Nanobody substitutions against a Lar family restriction alleviation protein

The target is a bacterial restriction alleviation protein of the Lar family.

Target sequence: MLNKSSSFMCPVCGYPDLNEAPYDSFGCATYSICPCCGTEFGYDDSEVSHSVLREKWVNGGMKWWSEYLPSSTNWNPVRQLEEAGLASGK

Starting nanobody (VHH), numbered sequentially along the chain: EVQLVESGGGVVQPGGSLRLSCAASGFTFRLSELAWYRQAAGIERELIASITRYGTTEYVDSVKGRFTISRDNSENTMYLQMNSLRAEDTGLYYCARIRRLLGEAGYWGQGTLVTVSS

All structures and outcomes here come from computed predictions, not from measurements of binding.

Round 1 makes R100L in the binder's CDR3, and the variant comes out ahead in the prediction. R100 lies against target G38 and W65 while its backbone hydrogen bonds to target D44. Leucine keeps the G38 contact and the backbone bond, though it no longer rests on W65. The arginine forms no salt bridge, so a compact nonpolar side chain may suit this spot better than a long charged one. R100L enters the parent sequence, the best design so far, on which each new variant is built.

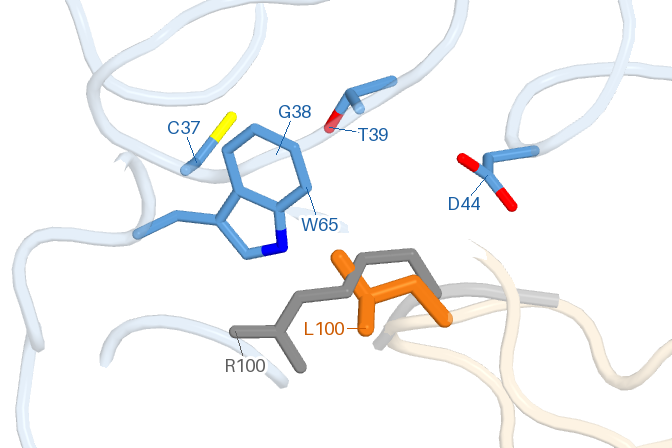
R100L near target G38, D44 and W65, with the old side chain in gray, the new one in orange and target residues in blue. These views use one predicted model apiece and draw its polar contacts as dashes; only those that persist from model to model count as bonds in the text.

Round 2 tries G106I in CDR3, which is predicted to diminish binding sharply. G106 only grazes target Y43, and with isoleucine there the nanobody cannot be placed reliably on the target. A branched side chain may crowd the loop or disfavor a backbone shape that glycine allows, but the contacts do not establish a cause. Glycine stays.

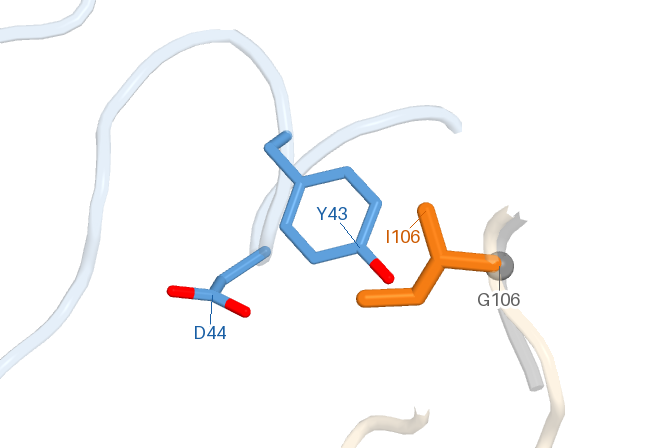
G106I laid onto the parent's pose, beside target Y43 and D44.

In round 3, the CDR3 pair R97W/Y107M falls far behind in the prediction. In the parent, R97 forms a salt bridge with target E40 and a hydrogen bond from its backbone to target Y43, and both R97 and Y107 lean on that tyrosine. The variant has no dependable binding mode. Tryptophan cannot replace the charge that pairs with E40, a plausible cost, although the two substitutions are not separated here. Neither is kept.

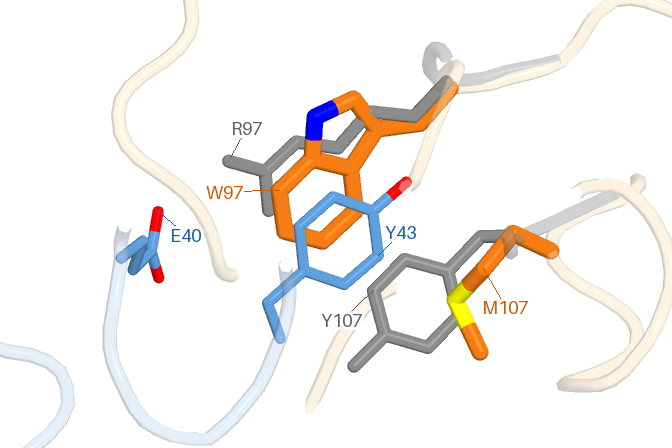
R97W/Y107M superimposed on the parent's pose, with target E40 and Y43.

Round 4 combines CDR2 and CDR3 substitutions in R53Y/L101Q, and is predicted to destabilize the complex greatly. Binder R53 contacts target W65 and hydrogen bonds to its backbone, while binder L101 sits against the target's helical residues L53 and W57. The variant's placement is too uncertain to give new contacts. A polar amide seems a poor match for that hydrophobic patch, but this round alone cannot assign the loss. The parent sequence stands.

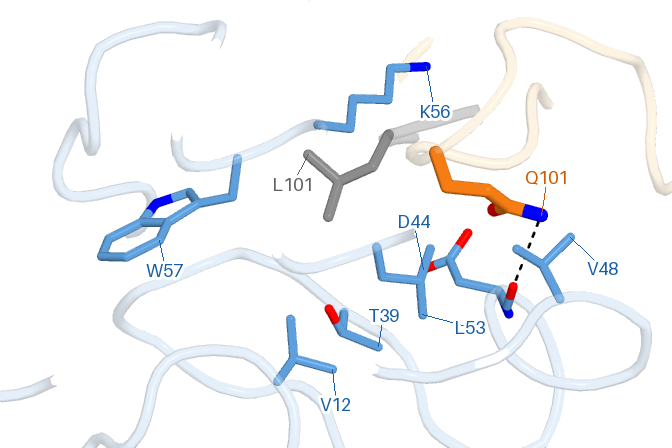
L101Q among target residues including V48, L53, K56 and W57.

Round 5 tests R53Y alone, and predicted binding is essentially unchanged. Tyrosine preserves the contact with target W65 and the hydrogen bond to its backbone, and also bonds to the backbone of target E67. Elsewhere, binder L31 gains contact with target I33 and Y68, and binder R99 trades its bond to the target's S46 backbone for one to the Y43 backbone. These shifts bring no net advantage, and the substitution is not adopted. Its neutrality points to L101Q as the likely source of the loss in round 4.

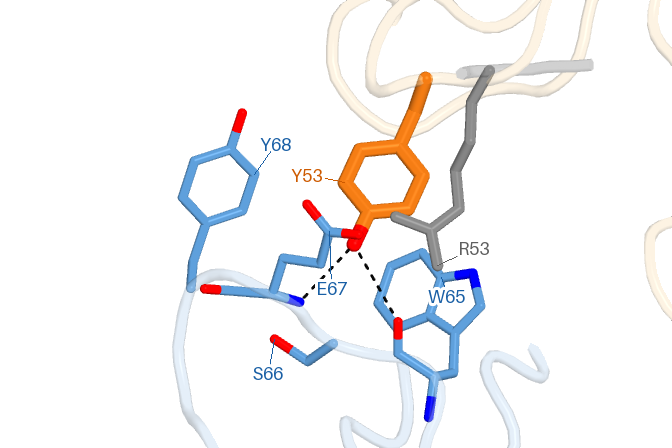
R53Y beside target W65, S66, E67 and Y68.

Round 6 introduces R30N in CDR1 and comes out about level with the parent sequence. R30 lies against target Y68 and hydrogen bonds to it, whereas asparagine makes no consistent contact with the target. Since these interactions disappear at no evident cost, they probably contribute little. R30 is retained.

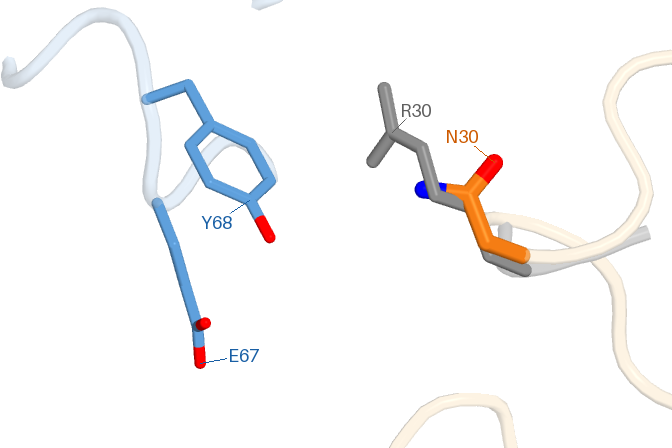
R30N near target E67 and Y68.

In round 7, R99E in CDR3 is predicted to diminish binding severely. R99 rests against target Y43 and donates a hydrogen bond to the backbone of target S46. With glutamate, no trustworthy arrangement of the complex emerges. Glutamate cannot donate that bond, and it would bring negative charge to a target loop already carrying D44, D45 and E47, so repulsion is a reasonable inference. The substitution is dropped.

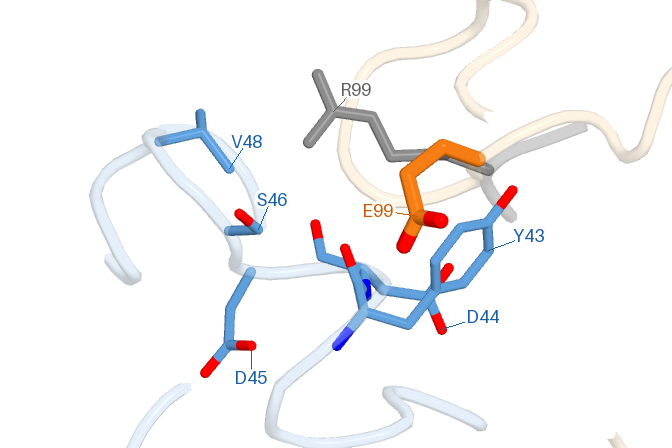
R99E laid onto the parent's pose, with target Y43, D44, D45 and S46.

Round 8 makes L100A, which comes out behind in the prediction. Alanine keeps the backbone hydrogen bond to target D44 but loses leucine's contact with target G38, and neighboring binder R99 loses its bond to the target's S46 backbone. A methyl group appears too small to fill this space, and leucine's bulk may also help to position the loop. L100 stays.

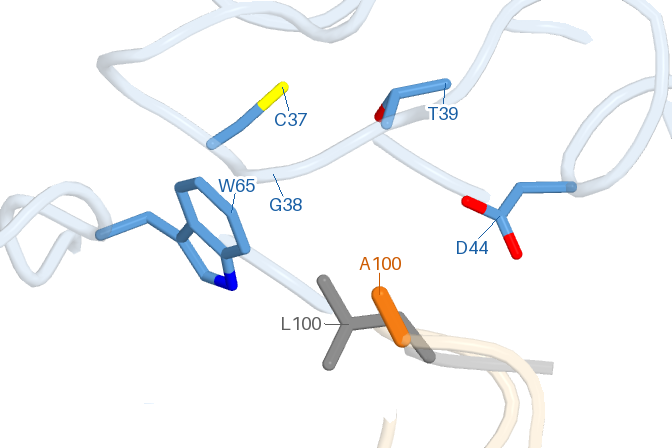
L100A with target G38, T39, D44 and W65.

Round 9 tries R97Y by itself, and the prediction is a strongly destabilized complex. The arginine pairs with E40 on a target strand and engages target Y43 through both side chain and backbone, while the tyrosine variant finds no well-defined position. An aromatic ring could in principle still lie against Y43, but it offers no positive charge to E40. This suggests that the salt bridge matters, in agreement with round 3. R97 is kept.

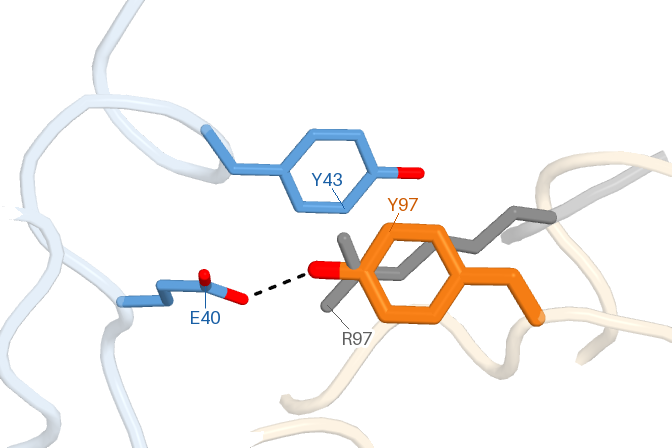
R97Y next to target E40 and Y43.

With R97Y/R99N, round 10 lands far behind the parent sequence in the prediction. The original arginines reach target E40, Y43 and S46, and without them the binding geometry is unresolved. R97Y already causes a large loss alone, so the result shows only that a short, neutral asparagine at 99 does not rescue it. Both substitutions are discarded.

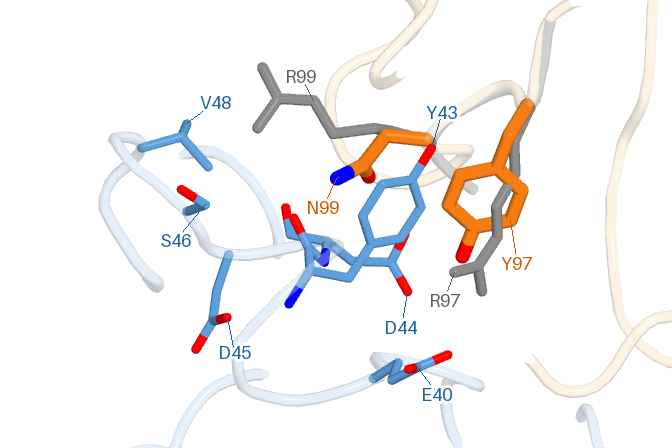
R97Y/R99N overlaid on the parent's pose, with target E40, Y43, D44 and S46.

Round 11 tests R99M, which is predicted to diminish binding by a wide margin. Methionine still lies against target Y43, but the hydrogen bond to the target's S46 backbone is gone. Methionine mimics arginine's flexible stalk without its charged, hydrogen-donating tip, so nonpolar contact alone seems insufficient beside this acidic loop. The parent sequence is unchanged.

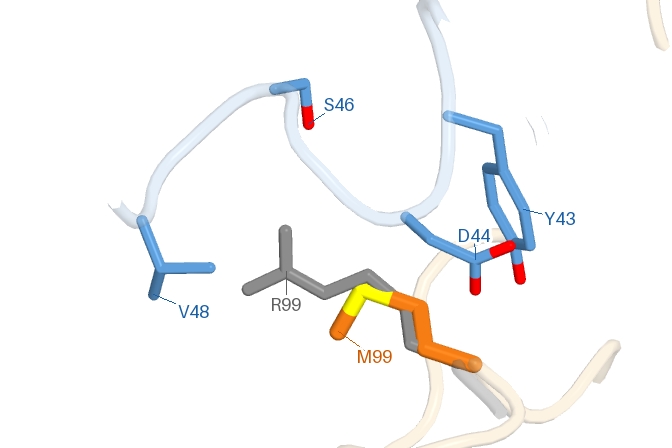
R99M beside target Y43, D44, S46 and V48.

Round 12 joins CDR2 and CDR3 substitutions in Y54T/R99K, and the pair is predicted to boost binding. Y54 rests against target E67, which the smaller threonine only brushes. K99 keeps the contact with target Y43, adds one with D44, hydrogen bonds to S46 in place of arginine's bond to that residue's backbone, and forms a salt bridge with E47. Lysine's fit to the acidic loop is an attractive explanation, but neither substitution is tested alone. Both pass into the parent sequence.

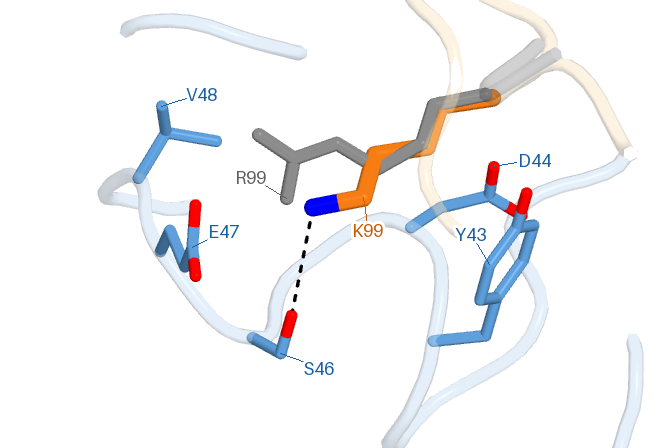
R99K with target Y43, D44, S46 and E47.

In round 13, L101D/L102I in CDR3 is predicted to destabilize the complex severely. L101 covers target L53 and W57, and L102 covers target V48, L53 and K56. The variant cannot be positioned with any certainty. Burying aspartate against this largely hydrophobic surface is probably costly, although isoleucine's different branching could also contribute. Both leucines remain.

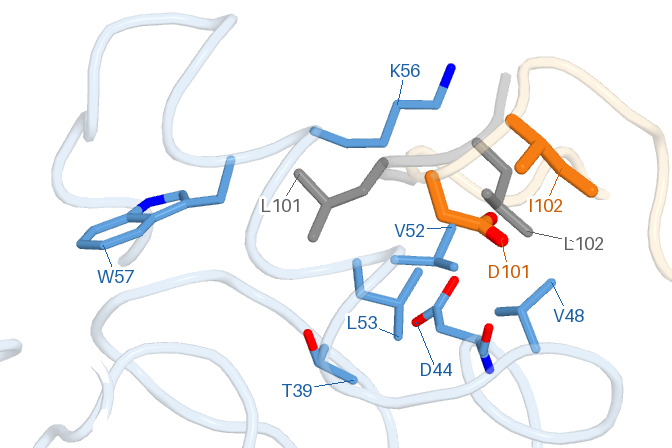
L101D/L102I laid onto the parent's pose, facing target V48, L53, K56 and W57.

Round 14 makes R53H/K99H, and the variant comes out behind in the prediction. H53 retains arginine's interactions with target W65 and adds a further hydrogen bond to it. H99 touches target Y43 and hydrogen bonds to D44, but lysine's links to S46 and E47 vanish, as does the backbone bond from binder L100 to D44. The losses cluster around position 99, suggesting that a shorter, mostly neutral histidine serves poorly there, though H53 is not isolated. Neither is carried forward.

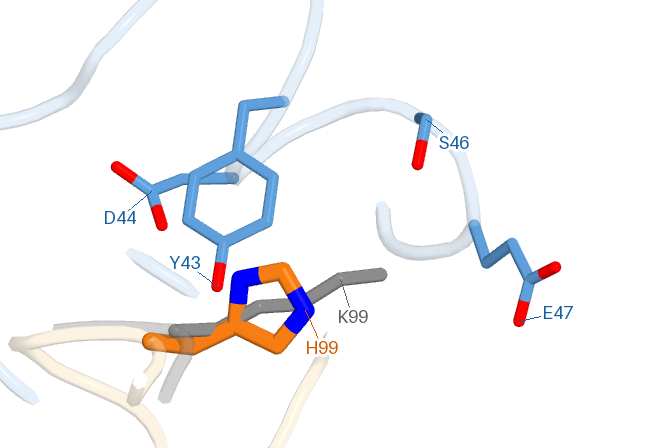
K99H near target Y43, D44, S46 and E47.

Round 15 alters CDR1 and CDR2 with L31N/T54R, which is predicted to diminish binding. N31 still meets target W65, as leucine does. R54 turns threonine's faint touch on target E67 into close contact and a salt bridge, and binder R53 also gains contact with E67. The contacts therefore do not explain the decline. A polar amide against tryptophan might cost more than the exposed ion pair returns, but either substitution could be responsible. The pair is set aside.

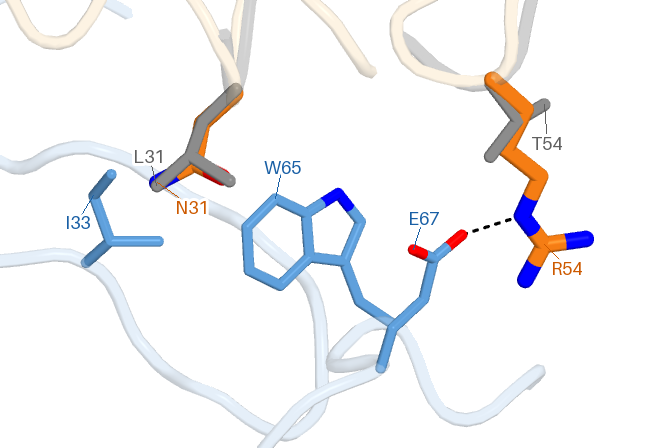
L31N/T54R with target I33, W65 and E67.

In round 16, I98L in CDR3 leaves predicted binding about where it is. Isoleucine makes only marginal contact with target Y43, while the leucine variant hydrogen bonds to it through the backbone. The two similarly sized hydrophobic residues seem interchangeable here, and the parent sequence keeps I98.

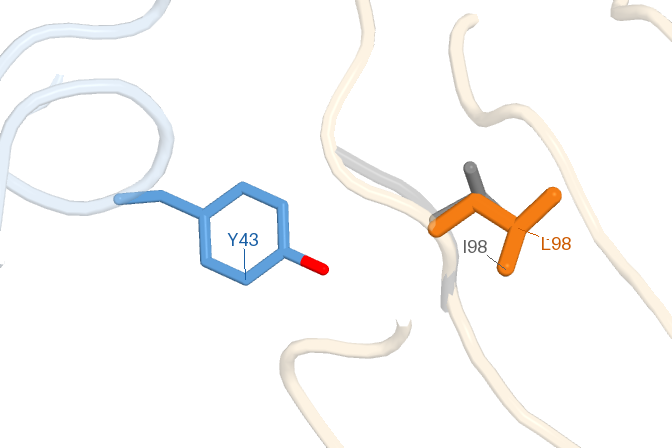
I98L beside target Y43.

Round 17 pairs R53Y/Y107I, in CDR2 and CDR3, and is predicted to stabilize the complex. Y53 keeps the contact with target W65 and hydrogen bonds to the backbones of both W65 and E67, and binder T54 now settles against E67. I107 lies on target Y43, as the tyrosine does in the parent. R53Y is neutral in round 5, on a different parent, so the gain may come from I107, from the combination, or from Y53 fitting better beside the smaller T54. Both substitutions join the parent sequence.

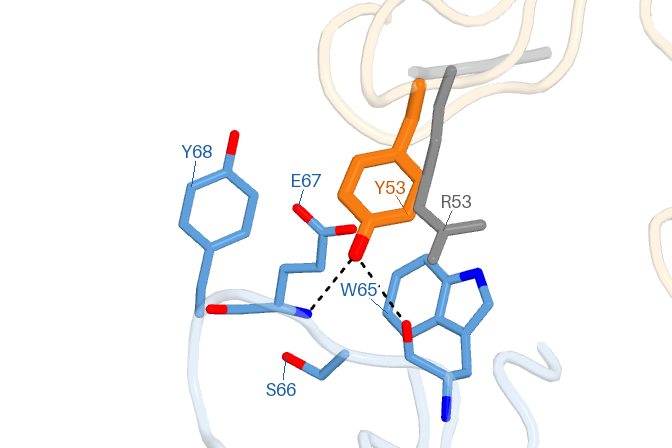
R53Y alongside target W65, S66, E67 and Y68.

Round 18 tries K99R/L101D, which comes out far behind in the prediction. In this parent, K99 contacts target Y43 and D44 and hydrogen bonds to S46, and L101 sits on target L53 and W57. The variant yields no reliable placement. Arginine at 99 is compatible with a well-defined complex in earlier designs, so aspartate at 101 is the likelier cause, consistent with rounds 4 and 13. Neither substitution is kept.

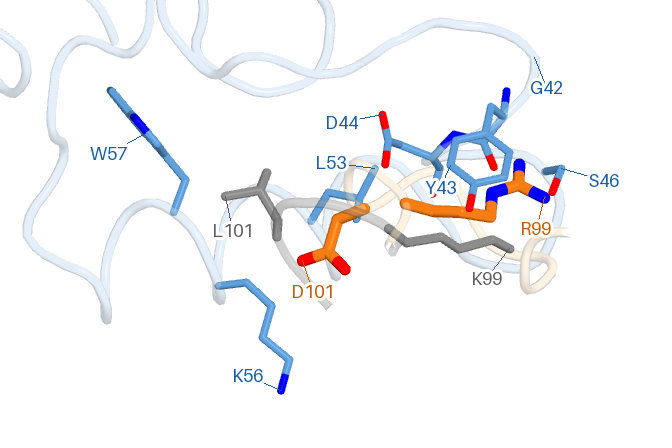
K99R/L101D superimposed on the parent's pose, with target Y43, D44, S46, L53 and W57.

The best design overall is that of round 17, carrying R53Y/Y54T/R99K/R100L/Y107I. It comes out far ahead of the starting nanobody in the prediction, and its interface is modelled with confidence.

Final sequence: EVQLVESGGGVVQPGGSLRLSCAASGFTFRLSELAWYRQAAGIERELIASITYTGTTEYVDSVKGRFTISRDNSENTMYLQMNSLRAEDTGLYYCARIKLLLGEAGIWGQGTLVTVSS

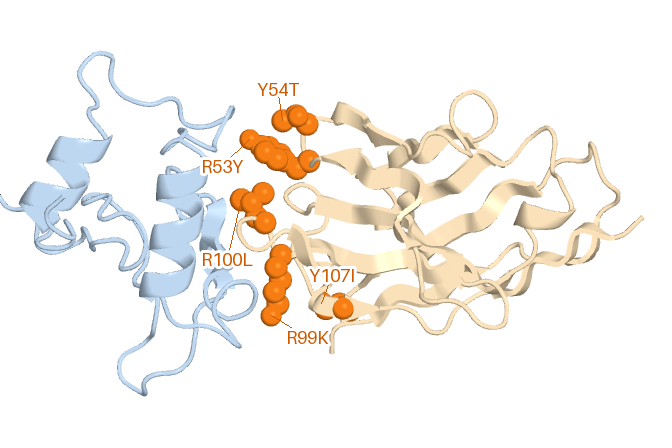
The whole final complex, with the target in pale blue, the binder in pale orange and side chains that differ from the start as orange spheres.

The predictions favor a binder whose CDR3 brings positive charge to the target's acidic residues and nonpolar bulk to its hydrophobic surfaces. Binder position 97 favors arginine, which pairs with target E40 and lies against Y43. Position 99 favors a long, positive hydrogen bond donor near target D44 and S46, with lysine in the best design, although its salt bridge to E47 does not persist there. Leucine at 100 fits over target G38 and W65 and outperforms both arginine and alanine. Leucines at 101 and 102 cover the patch formed by target V48, L53, K56 and W57.

Around this core, the favored design sets L31 against target I33, W65 and Y68, Y53 along the backbone of target W65 and E67, T54 against E67, and I107 against Y43. Binder positions 30, 53 and 98 each tolerate the single substitution tried. The predictions argue against aromatic replacements at 97, neutral or acidic residues at 99, a very small side chain at 100 and isoleucine in place of G106. Polar or acidic residues at 101 also look unfavorable, though they are tested only in pairs. An added hydrogen bond or salt bridge does not by itself ensure better predicted binding.